# Substitutions in a nanobody against a gamma-butyrobetaine hydroxylase-like domain

The target was a gamma-butyrobetaine hydroxylase-like N-terminal domain-containing protein from Pseudomonadota.

Target sequence: MIPENIILSENKKELTLEYGATKSVMSAEFLRVNSPSAEVKGHSPAQKKTVSGKRAVSINSIELVGNYAIKLIFDDGHATGIYTWQYLKELFNGKDKIWKEYITELRKKGLNRD

Starting nanobody, numbered sequentially along the chain: QLQLVESGGGLVQPGGSLRLSCAASGFDFRLRAMAWVRQPHGKGLEYIAQISFSGAYKYYSDSVKGRFTISRDNAKNTLYLQMNSLKPEDTAMYYCAKSSSGGRLSGLYKGQGTQVTVSS

Backbone model:
């Protein structure tokens, strides 16, 4: 499902995707720590990296990738994640659960968002 | 500096046609849904057509459906409105606008407008 409108907030910390009357709003931090890039996801579940220290991250720019995805270019230099429309929808649908699991993993590893 | 510059308005007889253009700059046109709104003299704004950022979805008000066609050229940062079978009630100032989903008028950024006058 292709969104109708892609909006980056003025402070560049929130991405809004609009689908008819519905909206998905996700923070730059949430998108950054769930980047689908090999740097974050690895090549297997055991290689997945817990990304920390991203509370203040912002999205510098957005690039369209064909008709199927966007690439997000973050102010920390991370620019390798290609977010398909399906992945963006999955992230938003699972946002609360994914965020809880992320916070739990940070504590388990002695890391934090700062 | 965000700018929307409408053109192509004028005086036309009933049943005639006009094509409006809107040159956009100062924002990433390729990511934004765009709209045409109009304001008849002494009346409120009417949302008449909207197009998604990719052009895959187009929406029209009942007042113009079947007669007007919205389109965009993302390589040229340009929005278009083809108006056919024009009627006197189409007389209005026409504005190009950045849109949100649902066709809301609140918080709308629009240009200076181009006048369309349909009169015999």
């Amino acid at each position: 499902m292709i969104p109708e409108n892609i909006i980056l907030s003025e402070n560049k910390k929130e991405l809004t995707l609009e689908y008819g009357a519905t909206k998905s709003v996700m923070s730059a931090e949430f998108l950054r720590v769930n980047s689908p890039s090999a740097e974050v996801k690895g090549h297997s579940p055991a290689q997945k990296k817990t990304v920390s220290g991203k509370r203040a991250v912002s999205i510098n720019s957005i690039e369209l990738v064909g008709n199927y995805a966007i690439k997000l270019i973050f102010d920390d230099g991370h620019a390798t994640g290609i977010y398909t429309w399906q992945y963006l929808k999955e992230l938003f649908n699972g946002k609360d659960k994914i965020w809880k699991e992320y916070i739990t993993e940070l504590r388990k590893k002695g890391l934090n968002r700062d | 500096q965000l700018q929307l510059v409408e053109s192509g308005g004028g005086l036309v007889q009933p049943g005639g046609s006009l094509r409006l253009s809107c040159a956009a700059s100062g924002f990433d046109f390729r990511l934004r849904a765009m709209a045409w709104v109009r304001q008849p003299h002494g009346k409120g704004l009417e949302y008449i057509a909207q197009i998604s950022f990719s052009g895959a979805y187009k929406y029209y008000s009942d007042s113009v459906k079947g007669r007007f066609t919205i389109s965009r050229d993302n390589a040229k940062n340009t929005l278009y409105l083809q108006m056919n079978s024009l009627k006197p009630e189409d007389t209005a100032m026409y504005y190009c606008a950045k849109s949100s989903s649902g066709g809301r008028l609140s918080g709308l950024y629009k240009g200076q407008g181009t006048q369309v006058t349909v009169s015999s």

All structures and binding changes described here were predicted by a computational model, not observed in experiments.

## Ser101 to Asn

Binder Ser101, which hydrogen-bonded to target Glu18 and the backbone of Gly20, was replaced by Asn. Predicted binding was much weaker than the parent's, the parent being the best design so far. The model could not place the mutant reliably; the longer amide may not have fitted where the small hydroxyl sat.

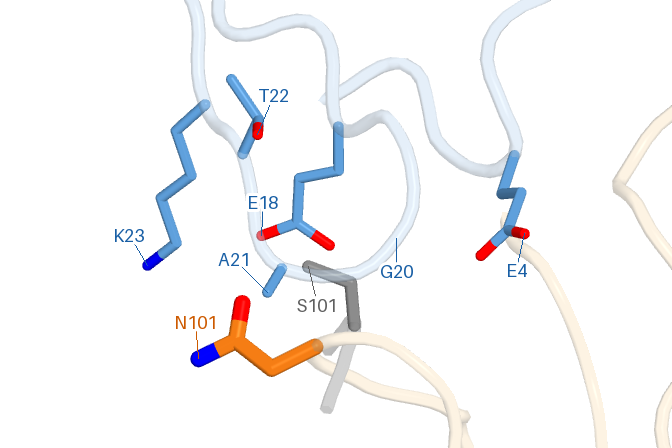
Binder Ser101 (gray) to Asn (orange), with target residues including Glu18, Gly20 and Lys23 in blue. Here and below, any dashes link polar atoms that lie close in one sampled model; a bond that most other predictions lack is treated as absent in the text.

## Arg30 to Tyr and Ser99 to Tyr

Tyr replaced both binder Arg30, which grazed target Ile62 and Leu64, and binder Ser99, which made a backbone hydrogen bond to target Asn5. The pair was computed to be highly unfavorable. No dependable pose emerged, so the effects of the two rings could not be separated.

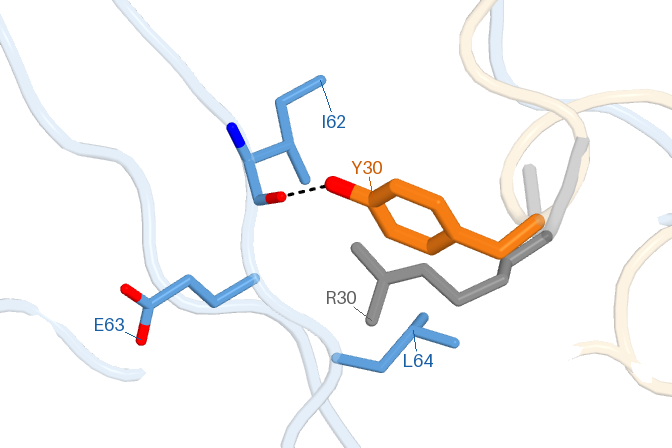
Binder Arg30 to Tyr beside target Ile62, Glu63 and Leu64.

## Arg30 to Tyr and Ser100 to Asp

Binder Arg30 to Tyr was next paired with Ser100 to Asp. The serine had only brushed target Asn5 and Glu18. The modelled interface improved, and this mutant became the parent.

Tyr30 hydrogen-bonded to the backbone of target Ile62 and rested on Leu64, while Asp100 made only light contacts. The ring plausibly helped by covering a hydrophobic strand, though neither substitution was tested alone. In hindsight, Ser99 to Tyr was the likelier problem in the preceding mutant.

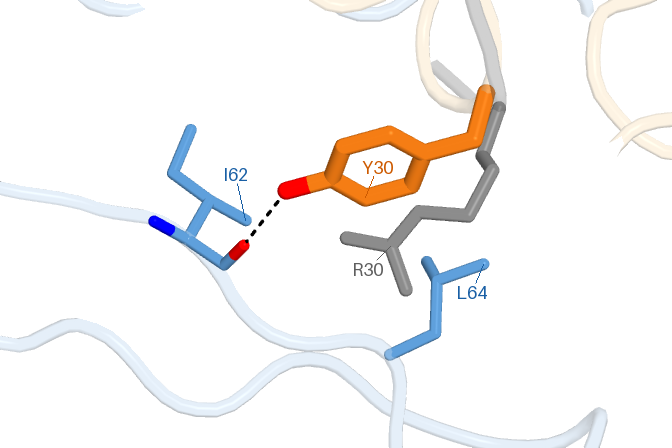
Binder Arg30 to Tyr with target Ile62 and Leu64.

## Arg32 to Ser

Binder Arg32, which hydrogen-bonded to target Asn5 and lay against Ile7, was shortened to Ser. Predicted affinity was far lower. The serine scarcely reached Asn5 and lost Ile7, suggesting that both arginine's length and its polar tip mattered.

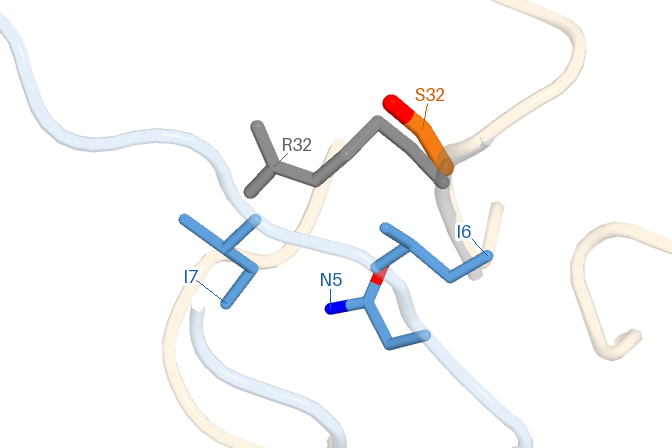
Binder Arg32 to Ser beside target Asn5, Ile6 and Ile7.

## Leu31 to Phe and Arg32 to Asp

Binder Leu31 became Phe, and Arg32 became Asp. The leucine had shared a backbone hydrogen bond with target Ile6 and nestled against Ile6 and Ile62, beside the arginine's contacts with target Asn5 and Ile7. By the model, this mutant was much less likely to bind. Its placement was uncertain, but crowding by the ring or loss of the arginine could each have contributed.

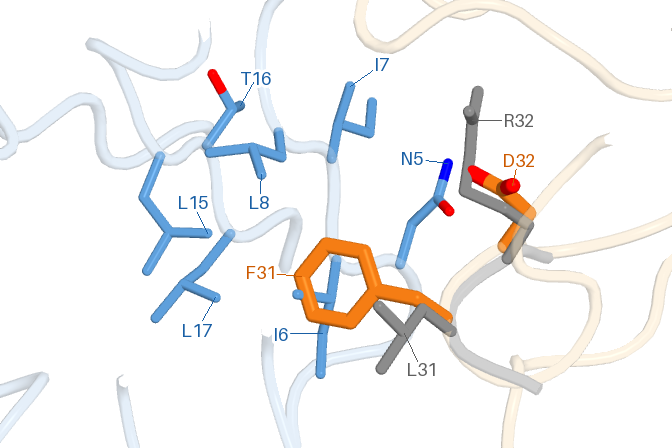
Binder Leu31 to Phe and Arg32 to Asp, overlaid on the parent's pose near target Asn5, Ile6 and Ile7.

## Tyr57 to Trp

Trp was substituted for binder Tyr57, which leaned on target Ile2 and Glu4. Predicted binding weakened sharply. The model settled on no clear arrangement, perhaps because the larger indole fitted poorly beside the target's N-terminus.

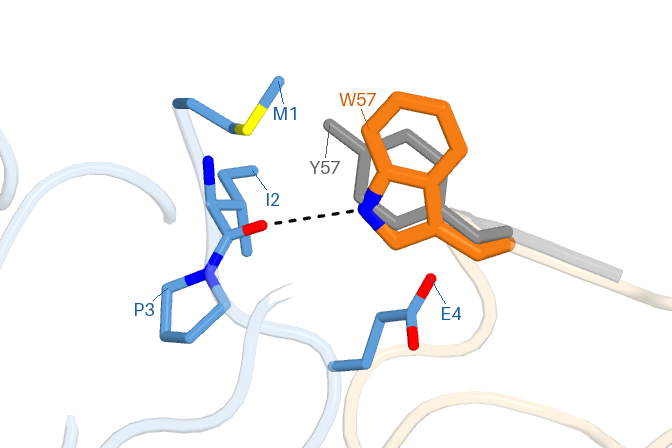
Binder Tyr57 to Trp with target Met1 through Glu4.

## Gly102 to Leu

Binder Gly102, in faint contact with target Glu18 and Gly20, was changed to Leu. The substitution was computed to be favorable and was carried forward.

Leu102 packed against target Glu4, Asn5, Glu18 and Gly20 and made a backbone hydrogen bond to Glu18. Even polar side chains have methylene groups on which a hydrophobic residue can rest, so leucine probably filled space that glycine had left empty.

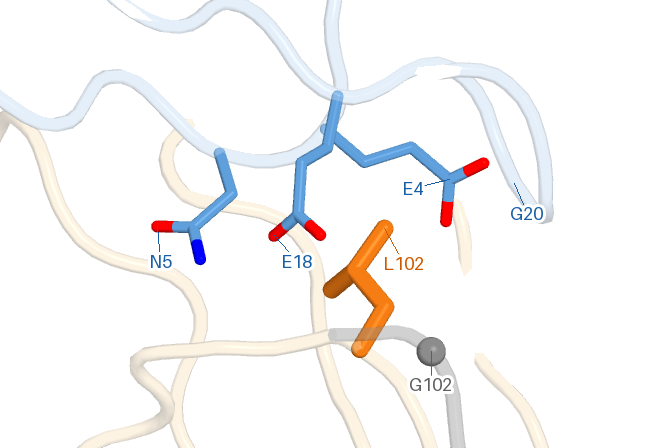
Binder Gly102 to Leu among target Glu4, Asn5, Glu18 and Gly20.

## Tyr30 to Glu and Leu102 to His

Glu replaced binder Tyr30, which touched target Ile62 and Leu64, and His replaced binder Leu102, which spanned target Glu4, Asn5, Glu18 and Gly20. The modelled interface deteriorated greatly.

Glu30 stayed on Leu64 but lacked the hydrogen bond to Ile62. His102 engaged only Gly20, by packing and a hydrogen bond to its backbone. The losses looked broader at position 102, although either change could have mattered.

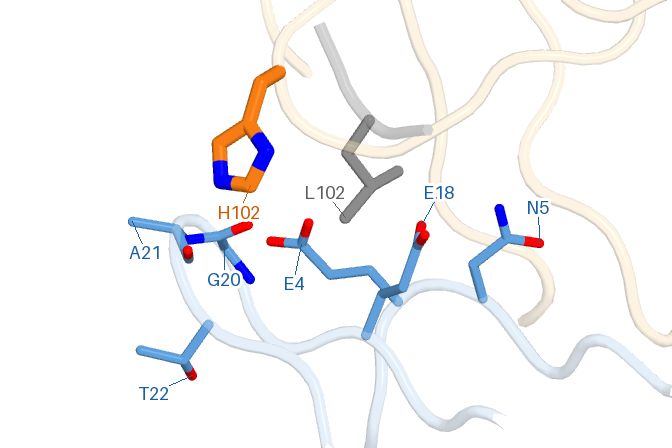
Binder Leu102 to His near target Glu4, Asn5, Glu18 and Gly20.

## Leu31 to Tyr and Ala56 to Arg

This mutant combined binder Leu31 to Tyr with Ala56 to Arg. The leucine had sat among target Ile6, Ile62 and Leu64, whereas the alanine had no lasting contact. Predicted affinity fell steeply, and no reliable complex was obtained. Both mutants with a ring at position 31 had now fared badly, hinting at limited room, but each carried a second substitution.

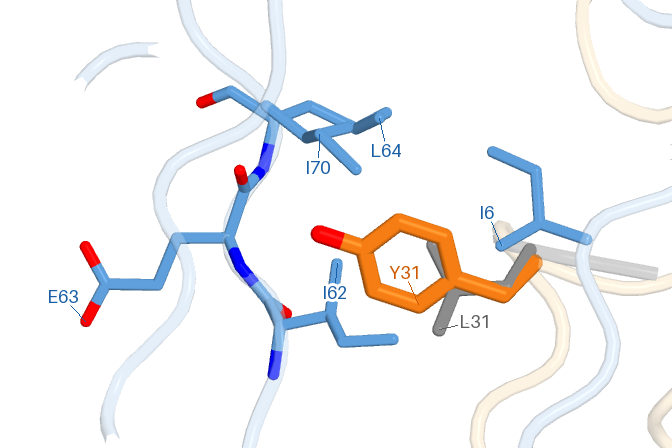
Binder Leu31 to Tyr, superimposed on the parent's pose near target Ile6, Ile62 and Leu64.

## Phe53 to Leu

Leu took the place of binder Phe53, which contacted target Ile2, Pro3, Glu4, Ile6, Leu64 and Trp85 and bonded backbone to backbone with Glu4. The change was computed to be very unfavorable.

Leucine reached only Glu4, Ile6 and Leu64, the hydrogen bond disappeared, and the nanobody shifted. Binder Arg32, Ala33 and Ser52 also lost their packing on target Ile7, Asn5 and Glu4, respectively. The phenyl ring thus seemed to be an anchor that held other contacts in register.

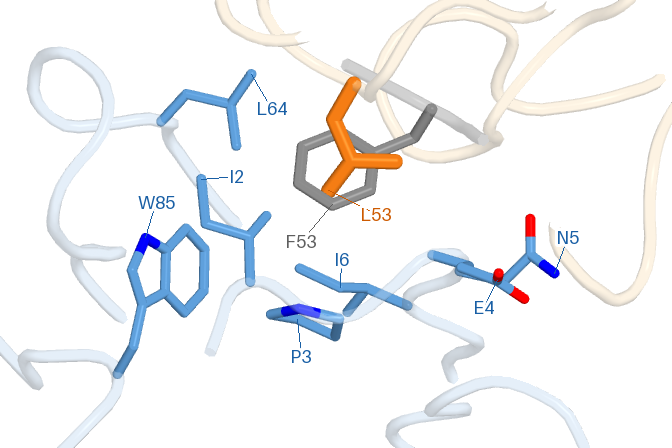
Binder Phe53 to Leu with target Ile2 through Ile6, Leu64 and Trp85.

## Ala33 to Asp and Leu102 to His

Binder Ala33, tucked against target Asn5 with a backbone hydrogen bond to it, became Asp. Binder Leu102, which also covered Asn5 and its neighbors, became His. The model made this mutant far less likely to bind and gave it no trustworthy pose. His102 was already suspect, and Asp33 may have added bulk and negative charge near target Glu4.

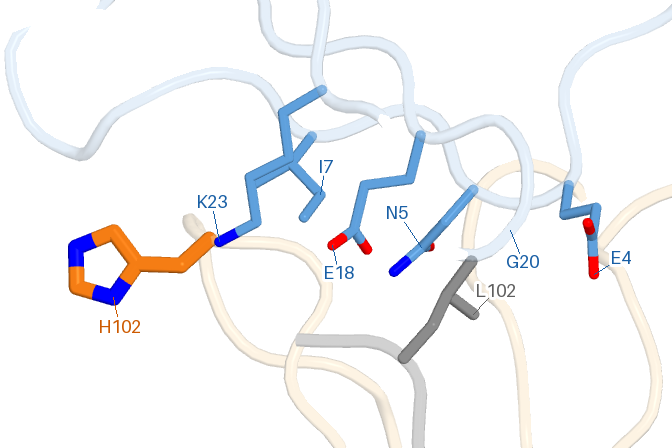
Binder Leu102 to His, laid over the parent's pose near target Glu4, Asn5, Glu18 and Gly20.

## Arg32 to Lys

Binder Arg32, the partner of target Asn5 and Ile7, was exchanged for Lys. Much weaker binding was predicted. Lysine hydrogen-bonded to the backbone of target Ile6 but kept neither original contact. Positive charge alone was apparently insufficient, which pointed to the reach and shape of the guanidinium group.

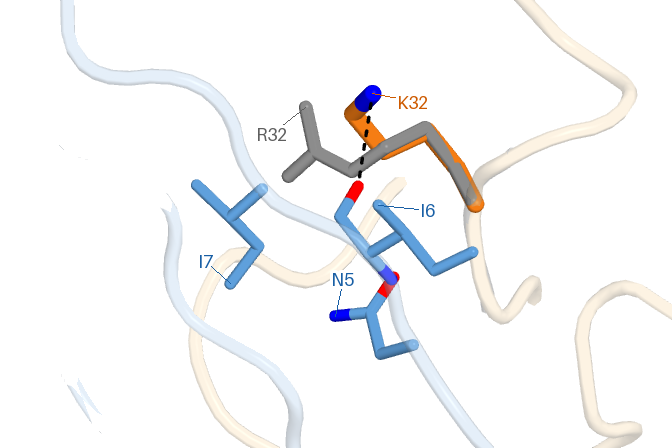
Binder Arg32 to Lys alongside target Asn5, Ile6 and Ile7.

## Leu102 to Arg

Arg replaced binder Leu102, which lay across target Glu4, Asn5, Glu18 and Gly20. Predicted affinity was lower. Arginine formed a salt bridge with Glu4 but gave up the packing and the backbone hydrogen bond to Glu18. Charged groups pay a price for shedding water, and this pair probably returned less than leucine's close fit.

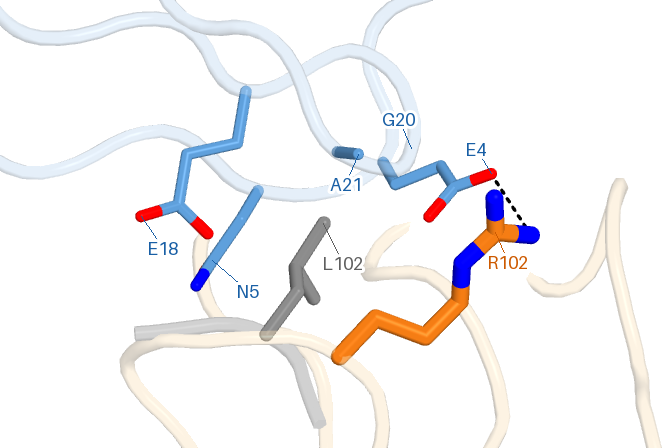
Binder Leu102 to Arg with target Glu4, Asn5, Glu18 and Gly20.

## Arg32 to Tyr

Tyr was tried in place of binder Arg32, which reached target Asn5 and Ile7. This was computed to be strongly unfavorable. With no credible pose, contacts could not explain the result, though a rigid ring might well fail to follow arginine's path.

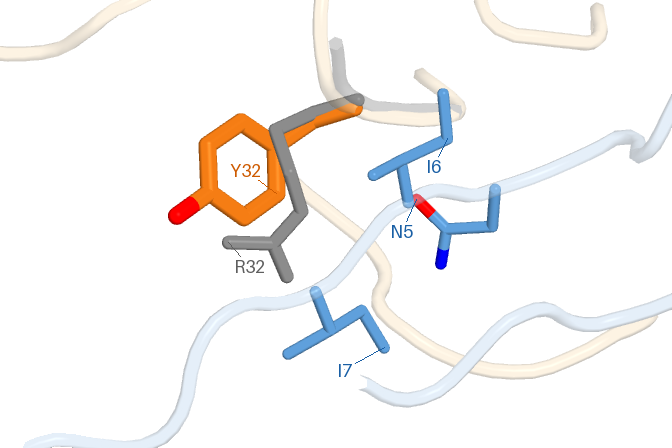
Binder Arg32 to Tyr, overlaid on the parent's pose beside target Asn5, Ile6 and Ile7.

## Arg32 to Tyr and Phe53 to Tyr

Binder Arg32 and Phe53, which between them touched target Ile2 through Ile7, Leu64 and Trp85, both became Tyr. Binding was much less likely, by the model, and the pose was unresolved. Because Arg32 to Tyr alone had done similar damage, this said little about Tyr53.

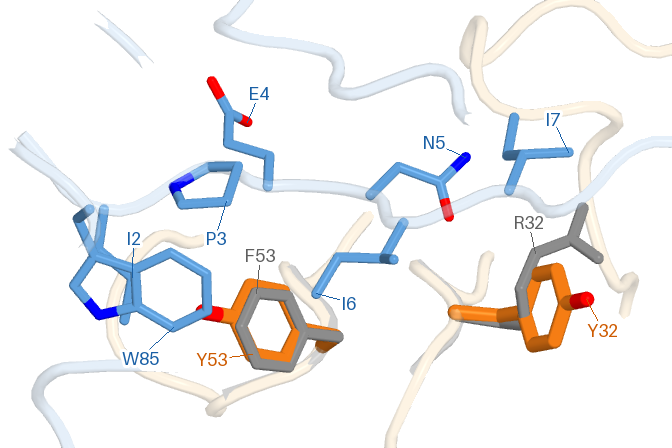
Binder Phe53 to Tyr and Arg32 to Tyr, set on the parent's pose near target Ile2 through Ile7 and Trp85.

## Tyr30 to Glu and Arg104 to Thr

Binder Tyr30, in contact with target Ile62 and Leu64, became Glu, while binder Arg104, which had no persistent partner, became Thr. Predicted binding was stronger, and both substitutions passed into the parent.

Glu30 kept the packing on Leu64 but lost the hydrogen bond to Ile62, and Thr104 gained no stable contact, so the contacts did not explain the gain. Arg104 had been near target Lys23 in the starting design, which made reduced charge repulsion one possibility.

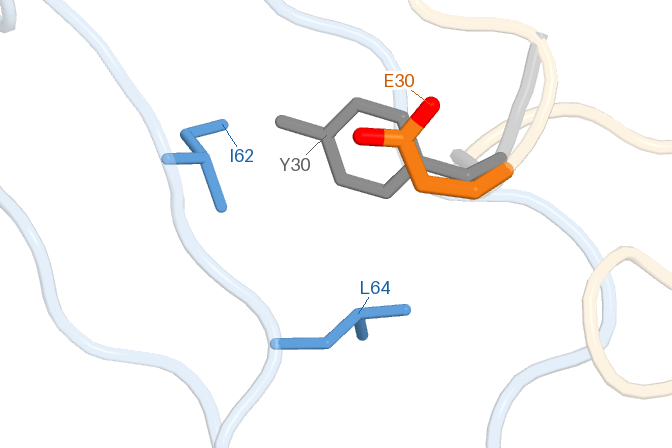
Binder Tyr30 to Glu beside target Ile62 and Leu64.

## Phe53 to Tyr

Binder Phe53, seated in the largely hydrophobic patch that included target Trp85, was changed to Tyr alone. The modelled interface deteriorated severely. Tyrosine kept the backbone hydrogen bond and all the packing except that with Trp85. The contact change was small for so large an effect, and burying a polar hydroxyl may have been the real cost.

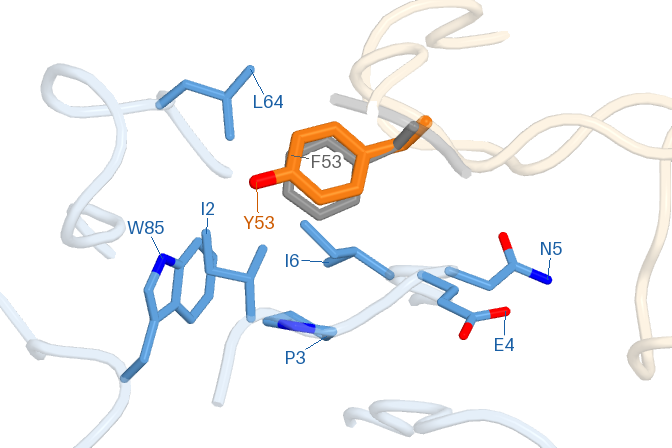
Binder Phe53 to Tyr among target Ile2 through Ile6, Leu64 and Trp85.

## Glu30 to Arg and Ser99 to Asn

Binder Glu30, resting on target Leu64, reverted to Arg, and binder Ser99, with its backbone hydrogen bond to target Asn5, became Asn. The mutant's predicted affinity was lower, so the parent was retained. Asn99 preserved the bond, while Arg30 only skimmed target Ile62 and Leu64. Looser packing at position 30 was a plausible cause, but a cost from Asn99 could not be excluded.

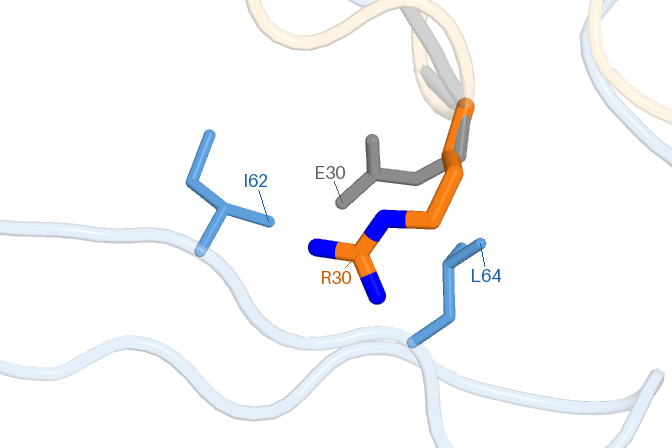
Binder Glu30 to Arg near target Ile62 and Leu64.

## The final design

The best design carried Arg30 to Glu, Ser100 to Asp, Gly102 to Leu and Arg104 to Thr. Its predicted binding was far stronger than that of the starting nanobody, and its interface was modelled with confidence.

Final sequence: QLQLVESGGGLVQPGGSLRLSCAASGFDFELRAMAWVRQPHGKGLEYIAQISFSGAYKYYSDSVKGRFTISRDNAKNTLYLQMNSLKPEDTAMYYCAKSDSLGTLSGLYKGQGTQVTVSS

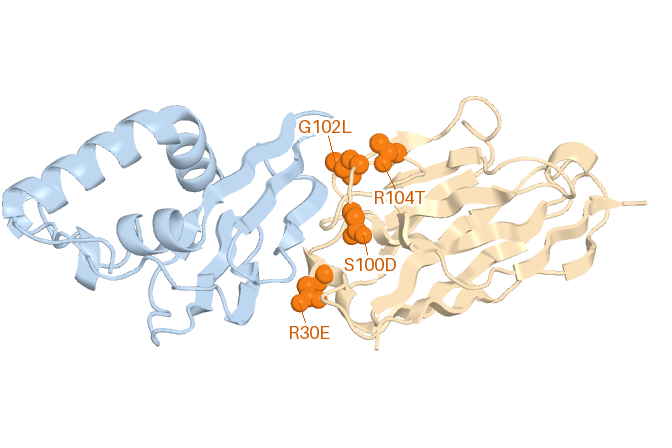
The whole final complex, with the target pale blue, the binder pale orange and the side chains that differ from the start as orange spheres.

## What the predictions favored

The modelled interface centered on the target strand from Glu4 to Ile7, held by backbone hydrogen bonds involving binder Leu31, Ala33, Phe53 and Ser99. The clearest side-chain preferences in the binder were Phe at 53 for the hydrophobic patch, Arg at 32 to span target Asn5 and Ile7, and Leu at 102 to fill the space between target Glu4 and Glu18. The predictions argued against Leu or Tyr at 53, against Ser, Lys or Tyr at 32, and against trading packing for a salt bridge at 102. They also preferred Tyr to Trp at 57 and Ser to Asn at 101, where the serine ended up hydrogen-bonded to target Lys23.

Paired substitutions gave less certain guidance. They favored keeping binder position 31 aliphatic and positions 33 and 99 small, giving position 30 a side chain that rested on target Leu64, and perhaps reducing positive charge at the rim of the interface.